Student: The target is a TRASH domain-containing protein from Planctomycetaceae: MASRFALGLAVAASAVLAFSAARAADEGDKEKKVEVKCPVSGKAIDKAHHVAYKDAEVYFCCPNCPKAFEKDTAKFATKANLQLVQTEQAVEKKCPLTGRPLNKEQMVSIEGVEVQFCCGNCKGKVAGMDKEKQLEAVFADKAFDKAYEVKKPEKK

The starting antibody Fv, numbered sequentially along each chain (H: and L:), is: VH: EVKLVESGGGLVQPGGSRKLSCAASGFEMKEYRLAWVRQAPGKGPEWVAFIRGEQILYYYADTVTGRFTISRENAKNTLYLEMSSLRSEDTAMYYCARIYVRHRRSNYFKYWGQGTSVTVSS VL: DVVMTQTPLSLPVSLGDQASISCRSSQSDLDGSYNDYLHWYLQKPGQSPKLLIYKVSVLQSGVPDRFSGSGSGTDFTLKISRVEAEDLGVYFCSQGDFYDFTFGGGTKLEIK

Structure prediction before any mutation:
Amino acid sequence: MASRFALGLAVAASAVLAFSAARAADEGDKEKKVEVKCPVSGKAIDKAHHVAYKDAEVYFCCPNCPKAFEKDTAKFATKANLQLVQTEQAVEKKCPLTGRPLNKEQMVSIEGVEVQFCCGNCKGKVAGMDKEKQLEAVFADKAFDKAYEVKKPEKK
Amino acid sequence: EVKLVESGGGLVQPGGSRKLSCAASGFEMKEYRLAWVRQAPGKGPEWVAFIRGEQILYYYADTVTGRFTISRENAKNTLYLEMSSLRSEDTAMYYCARIYVRHRRSNYFKYWGQGTSVTVSS
Amino acid sequence: DVVMTQTPLSLPVSLGDQASISCRSSQSDLDGSYNDYLHWYLQKPGQSPKLLIYKVSVLQSGVPDRFSGSGSGTDFTLKISRVEAEDLGVYFCSQGDFYDFTFGGGTKLEIK
């Protein structure tokens, strides 16, 4: 009785793993919605309005926001760095907290971006933060420059 | 069933222009990342451009930047490639493809159309 | 900047033979996680390429288990345990990050 139950559970677990792997591959086809926002206004971007930033392009909602950004880049850097990741102009290479190699099993979704960490402690620390603190912990210049490599955009 | 059908190819002179279309069926185009990939005779494929789903952000290969424009009409489920200032090295079969994207930025071309041929010849 | 080099350029076989195709990437723009980036495609005569293997070793749905992929670092291999007529065509390896998509030049699998 007990060994037949254990074999049945093992078979069911194997079937679930195989089914889950196939379903994960199919779910990865759809692009996740990511709301890309102007780092100055928080409004939806318009690709016509952009400036160079960190060898990439930051996008804005209107013609006036680029001027505000250029006057005080540091004020908007965390949101600009987030946008670079949301627009796939920056690639995560290291843990934003420690600079150590990434662990694919240790991630948190922040503003539609999956952020990996080196260990469960770093993941747990960031997962426990409110949204604003999550952005600072991962995308402020100190963390961003440690963890992300900026890829060149298309040349105009 | 996912289906991608390209059209608009043909013979064009150097410096000329051409607009390719890709009709998609079996999926909502706005939910997926799409690309143009080209293949010169006897060569491996070369990606040309891709466009993101609901966010209209586009990326181009260095070889076509400034000359080609990718766009789409989600309501018509149709992807476009406008090509200008065409050169002989742009001669290729042009494919529309749907990209699989993961959180680790691993990308591959899961579904391909049958292609439309563009020949740039003087 | 990544260059994918495939060998051999042509691989003549008899049906039922084992086949092995190599792919080597340059290293200039890749991070250390090459397993997520290496994929294989098959282009049959007169057809477009079709995804065969992704992430080095994962078979796409509908691909027979006589196909296998392996490798790490910069060196990758596709193997066919027993070649069938439907396997003939040109095989391409590729690596891709969001705008660093690169394909090999191809290996033609053909009948002797």
């Amino acid at each position: 009785m007990a060994s037949r139950f254990a074999l049945g559970l093992a078979v069911a677990a194997s079937a679930v793993l195989a089914f889950s792997a196939a379903r994960a591959a199919d779910e990865g086809d759809k692009e996740k919605k990511v709301e890309v926002k102007c780092p100055v206004s928080g409004k939806a971007i318009d690709k016509a309005h952009h400036v160079a930033y960190k060898d990439a392009e930051v996008y804005f909602c209107c013609p006036n926001c680029p001027k505000a950004f250029e006057k005080d880049t540091a004020k908007f850097a965390t949101k600009a760095n987030l946008q670079l990741v949301q627009t796939e102009q920056a690639v995560e290479k290291k843990c934003p907290l420690t600079g150590r190699p990434l662990n694919k099993e240790q991630m948190v979704s922040i503003e539609g971006v999956e952020v990996q960490f080196c260990c469960g402690n770093c993941k747990g620390k960031v997962a426990g933060m409110d949204k604003e603190k999550q952005l600072e912990a991962v995308f402020a210049d100190k963390a961003f420059d440690k963890a992300y490599e900026v890829k060149k955009p298309e040349k105009k | 069933e996912v289906k991608l059908v390209e059209s608009g190819g043909g013979l064009v002179q150097p410096g000329g222009s051409r607009k390719l279309s890709c009709a998609a069926s079996g999926f909502e185009m706005k939910e997926y990342r799409l690309a143009w990939v080209r293949q010169a005779p006897g060569k491996g494929p070369e990606w040309v451009a891709f466009i993101r789903g609901e966010q209209i952000l586009y990326y181009y290969a260095d070889t076509v930047t400034g000359r080609f424009t990718i766009s789409r009409e989600n309501a018509k489920n149709t992807l476009y490639l406008e090509m200008s200032s065409l050169r002989s090295e742009d001669t290729a079969m042009y494919y529309c493809a749907r990209i699989y994207v993961r959180h680790r930025r691993s990308n591959y071309f899961k579904y391909w159309g049958q292609g439309t041929s563009v020949t740039v010849s003087s | 900047d990544v260059v994918m080099t495939q060998t051999p350029l042509s691989l003549p076989v008899s049906l039922g033979d084992q086949a092995s195709i190599s792919c080597r990437s340059s290293q200039s723009d890749l991070d250390g996680s090459y397993n997520d980036y290496l994929h294989w495609y098959l282009q049959k005569p007169g057809q477009s390429p079709k995804l065969l293997i992704y992430k080095v070793s994962v078979l796409q749905s509908g691909v027979p288990d006589r196909f296998s992929g392996s490798g790490s670092g910069t060196d990758f291999t596709l193997k066919i345990s027993r070649v069938e007529a439907e396997d003939l065509g040109v095989y391409f390896c590729s690596q891709g990050d969001f705008y660093d998509f690169t394909f090999g030049g191809g290996t033609k699998l053909e009948i002797k």

Tutor: Nothing here is measured in a lab: the structures and every effect come from computational predictions.

Student: What does H:R33E/H:Y111F/L:Y99F do?

Tutor: It ranks far lower and has no reliable pose. In the parent sequence, H:R33 in CDR-H1 forms salt bridges with target E31 and E88, which glutamate would probably repel. H:Y111 only grazes target D29, while L:Y99 packs on target K151 and hydrogen-bonds to the backbone there. The charge reversal is the likeliest culprit, but it isn't isolated.

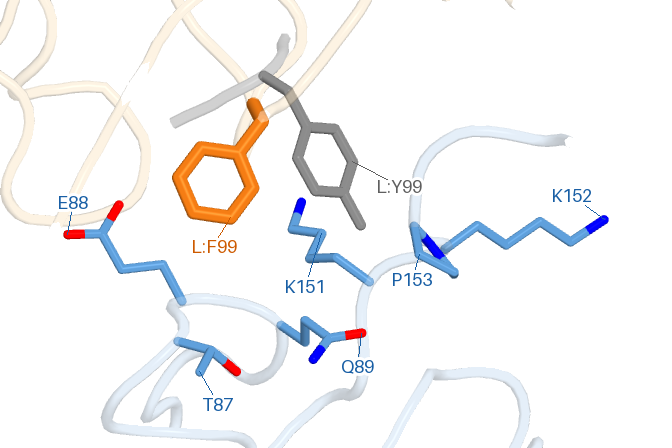
L:Y99F overlaid on the parent pose near target E88, K151 and K152, with the old side chain gray, the new one orange and target residues blue. Here and below, any dashes link polar atoms that lie close in one sampled model; a bond that most other predictions lack is treated as absent in the text.

Student: And H:Y32I/H:R33K/L:Y54H?

Tutor: Predicted affinity falls, and the pose is again uncertain. H:Y32 packs on target D29 and K30 in the parent sequence, whereas framework L:Y54 has no steady contact. Lysine keeps the charge at H:33, so either it cannot replace arginine's longer, forked side chain or the other changes do the damage.

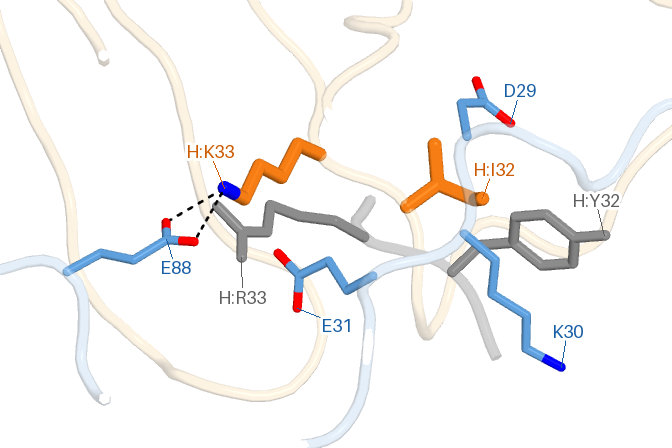
H:Y32I/H:R33K with target D29, K30, E31 and E88.

Student: What about H:E54H in CDR-H2?

Tutor: It is predicted to be harmless, without improving anything. The salt bridge to target K33 gives way to packing on target E31 and K33 and a hydrogen bond to the E31 backbone. The exchange seems about even, so the parent sequence stays.

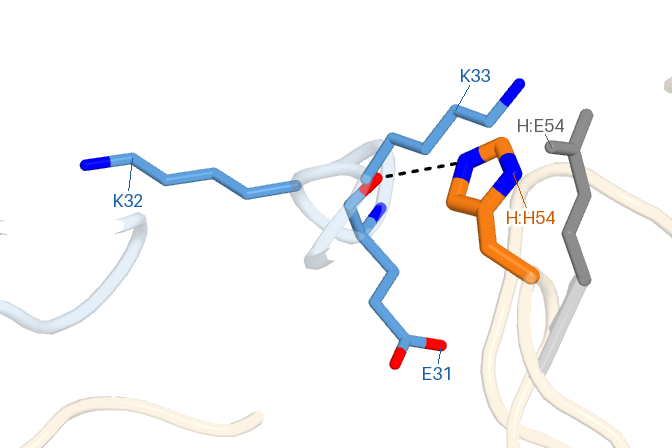
H:E54H beside target E31, K32 and K33.

Student: How does H:L57F, in the same loop, fare?

Tutor: This mutant ranks higher and becomes the parent sequence. Leucine packs on target K47 and T87; phenylalanine packs on target Y59 and T87, where a broad ring may fit better. The pose also shifts, losing some contacts but bringing H:R104 onto target V91 and pairing L:D97 with target K93, so the benefit may not be purely local.

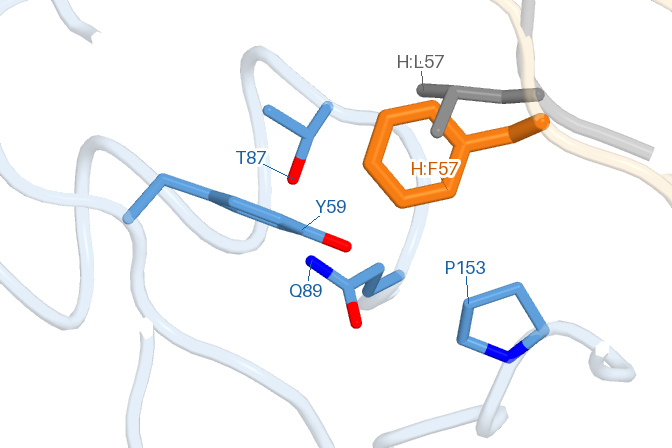
H:L57F near target Y59 and T87, with the old binder overlaid on the new pose.

Student: What happens with L:Y99R in CDR-L3?

Tutor: Predicted affinity increases, and the change is kept. Tyrosine by now packs on and hydrogen-bonds to target E88, whereas arginine only brushes target E88, K151, K152 and E154. Those light contacts don't explain the gain. It may arise elsewhere, as H:F57 adds packing on target I45 and K47, and H:Q55 bonds to the backbone of target V34.

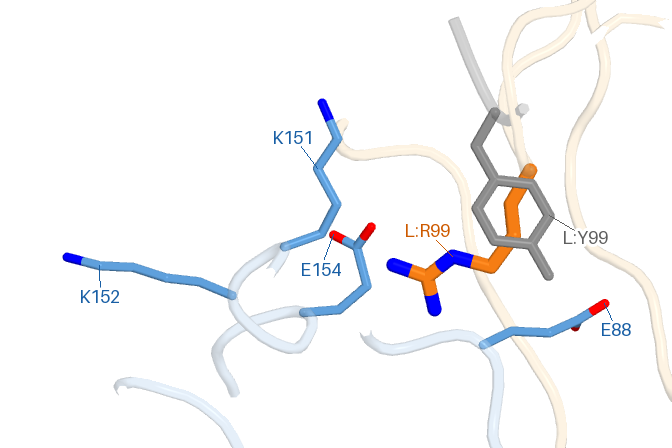
L:Y99R among target E88, K151, K152 and E154.

Student: What about H:R52Y/H:G53K/H:Y58Q?

Tutor: Together they are expected to reduce affinity greatly. H:R52 forms salt bridges with target E31 and E88 and bonds to the backbone of target Q86; tyrosine retains only contact with E88. H:K53 still reaches target E31, and either residue at H:58 scarcely meets target K47. Losing arginine between two acids is a plausible cause, though this mutant can't separate the three changes.

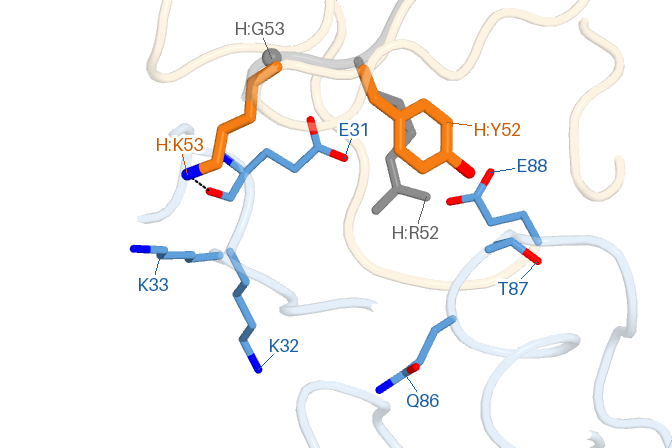
H:R52Y/H:G53K near target E31, K33, Q86 and E88.

Student: And H:E54H/H:V101Y/L:G32P?

Tutor: Predicted affinity rises, and all three carry forward. H:H54 again trades the salt bridge with target K33 for packing and a bond to the target E31 backbone. H:V101 has no steady contact, and its replacement only grazes target E88; neither residue at L:32 holds a contact. In CDR-H3, H:R102 and H:R104 gain bonds to the backbones of target G28 and E92. Since H:E54H alone was neutral earlier, the other two may help by shaping their loops, but that is an inference.

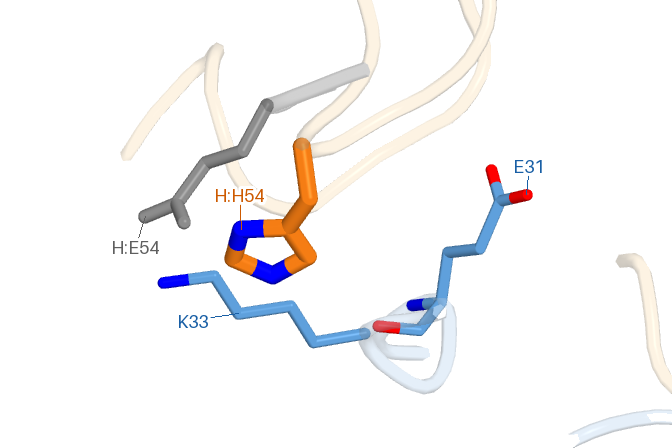
H:E54H with target E31 and K33.

Student: What does H:E31R do in CDR-H1?

Tutor: It is predicted to be harmful, so it is dropped. Packing on target K30 and the backbone bond with target E31 survive, but arginine puts a positive charge beside that lysine. Repulsion may unsettle the region, since salt bridges from H:R98 to target D26 and from H:K110 to target D29 also disappear.

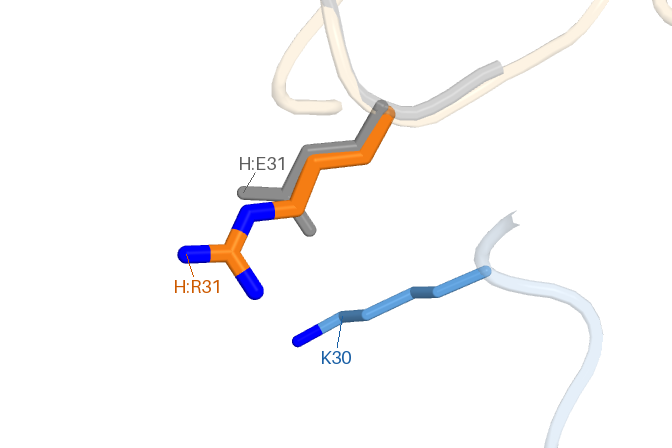
H:E31R next to target K30.

Student: How about H:Q55D?

Tutor: It is expected to enhance affinity and joins the parent sequence. Glutamine bonds to the backbone of target V34 and packs on target V36, while aspartate hardly reaches V34. A close approach of like charges, H:D62 and target E154, goes away, but so does the salt bridge from H:R52 to target E31. The contacts offer no clear explanation.

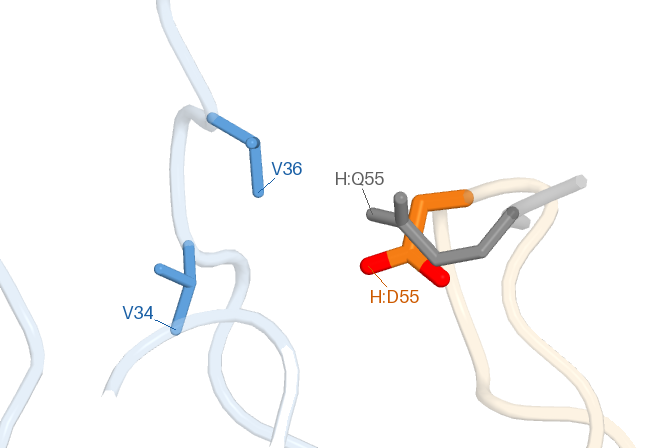
H:Q55D near target V34 and V36.

Student: What comes of H:G53A/H:I56D/L:Y34G?

Tutor: The mutant ranks higher and is the new parent sequence. At H:53, packing on target E31 replaces a backbone bond. H:D56 loses isoleucine's packing on target K47 but keeps the backbone bond, and H:D55 adds another. In CDR-L1, tyrosine's contacts with target K104 and Q116 give way to a backbone bond from L:G34 to K104. Closer backbone pairing may help, though no single change can take the credit.

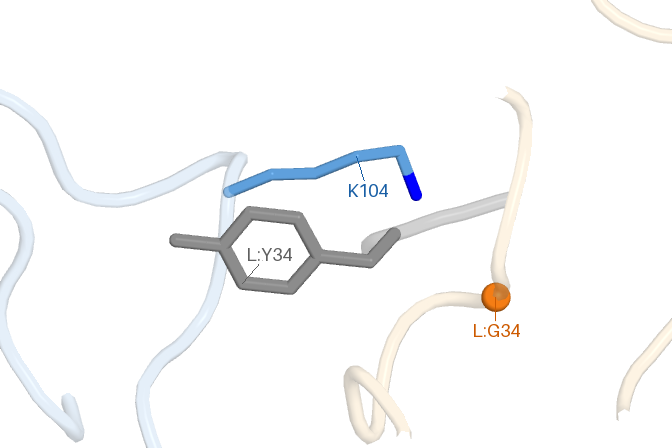
L:Y34G beside target K104, with the old binder overlaid on the new pose.

Student: And H:R98Y in CDR-H3?

Tutor: Predicted affinity holds about level, and the parent sequence stays. Arginine's salt bridges with target D26 and D29 are replaced by a hydrogen bond and packing on D29, which apparently compensate.

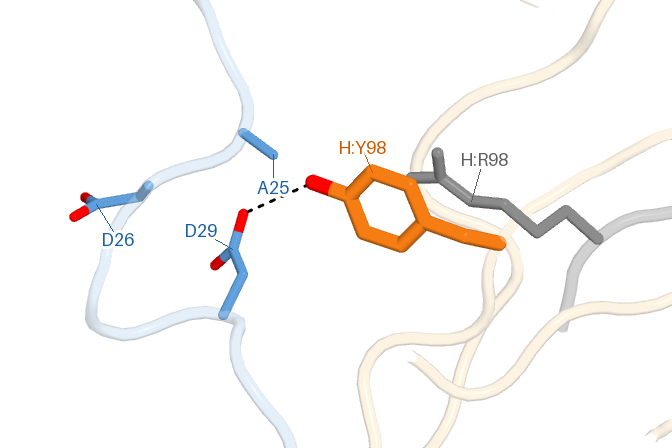
H:R98Y near target A25, D26 and D29.

Student: What is the effect of H:R52S?

Tutor: Predicted affinity decreases sharply. Arginine bonds to the backbone of target Q86, packs on target T87 and pairs with target E88; little serine just skims target E31 and E88. A new salt bridge between H:D55 and target K33 doesn't rescue it. This change isolates H:52 and, with the earlier tyrosine mutant, suggests that both reach and positive charge matter here.

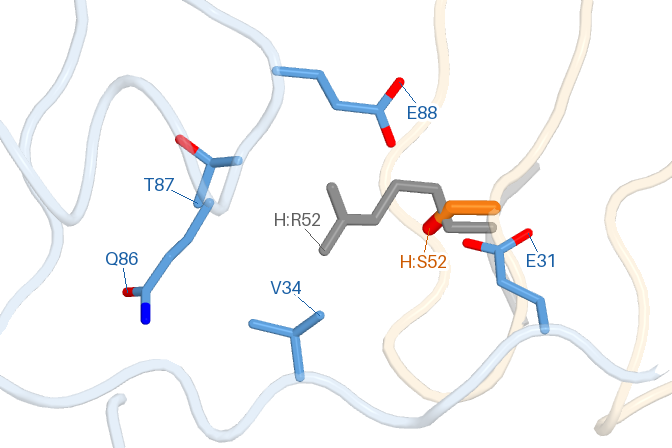
H:R52S with target E31, Q86, T87 and E88.

Student: What about H:R102Q?

Tutor: It ranks about the same and isn't adopted. Arginine's bond to the backbone of target G28 vanishes, and glutamine makes no steady contact, so that bond appears to contribute little.

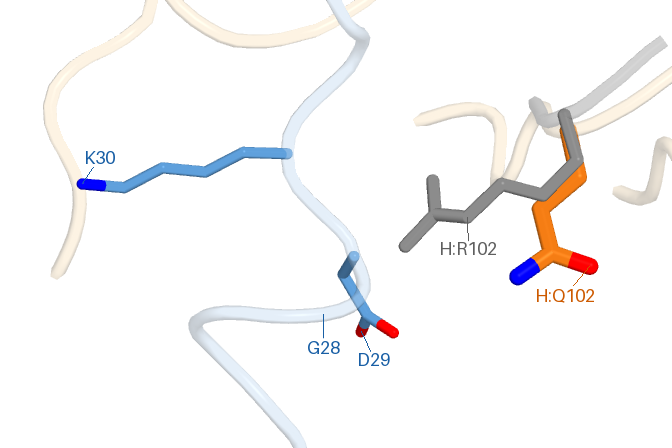
H:R102Q near target G28, D29 and K30.

Student: And H:D56G/H:R98Y/L:D100Y?

Tutor: Predicted affinity is essentially unchanged, leaving the parent sequence in place. H:G56 keeps the backbone bond to target K47, which needs no side chain. H:Y98 again swaps two salt bridges for packing and a hydrogen bond on target D29, and either residue at L:100 makes only glancing contact with target K151.

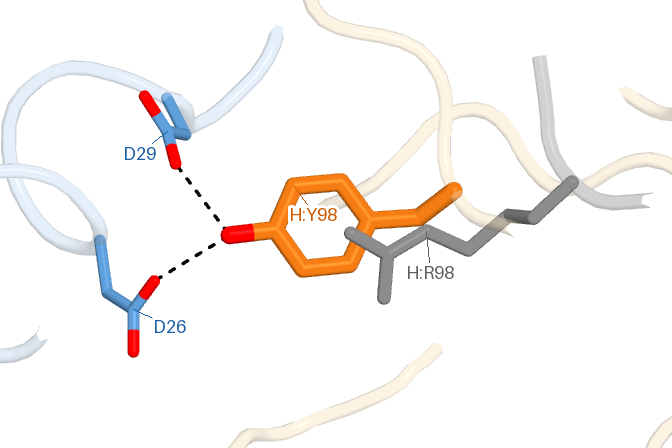
H:R98Y beside target D26 and D29.

Student: Which sequence is best overall?

Tutor: The one carrying H:G53A/H:E54H/H:Q55D/H:I56D/H:L57F/H:V101Y/L:G32P/L:Y34G/L:Y99R. It ranks far higher than the start and has a confidently predicted interface: VH: EVKLVESGGGLVQPGGSRKLSCAASGFEMKEYRLAWVRQAPGKGPEWVAFIRAHDDFYYYADTVTGRFTISRENAKNTLYLEMSSLRSEDTAMYYCARIYYRHRRSNYFKYWGQGTSVTVSS VL: DVVMTQTPLSLPVSLGDQASISCRSSQSDLDPSGNDYLHWYLQKPGQSPKLLIYKVSVLQSGVPDRFSGSGSGTDFTLKISRVEAEDLGVYFCSQGDFRDFTFGGGTKLEIK

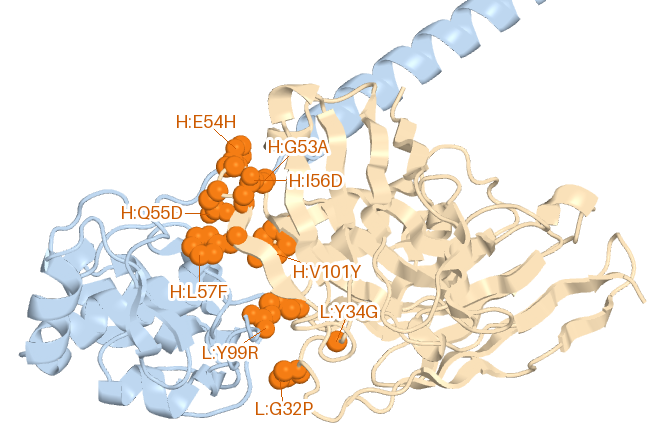
The final complex, with the target pale blue, the binder pale orange and side chains that differ from the start as orange spheres.

Student: So what does this target want from a binder?

Tutor: The predictions favor arginines facing target E31 and E88, most clearly at H:52 and probably at H:33. They favor an aromatic ring at H:57 against target I45, K47, Y59 and T87. Around target D29, the best model keeps H:Y32, H:Y100 and H:K110, while H:98 accepts arginine or tyrosine.

Aspartate at H:55 and arginine at L:99 are favored for less obvious reasons. Small residues at H:56 and L:34 are compatible with backbone bonds to target K47 and K104, and H:54 and H:102 tolerate some variation. The predictions argue against shortening or neutralizing H:R52, placing an acid at H:33, or putting a positive charge at H:31 beside target K30.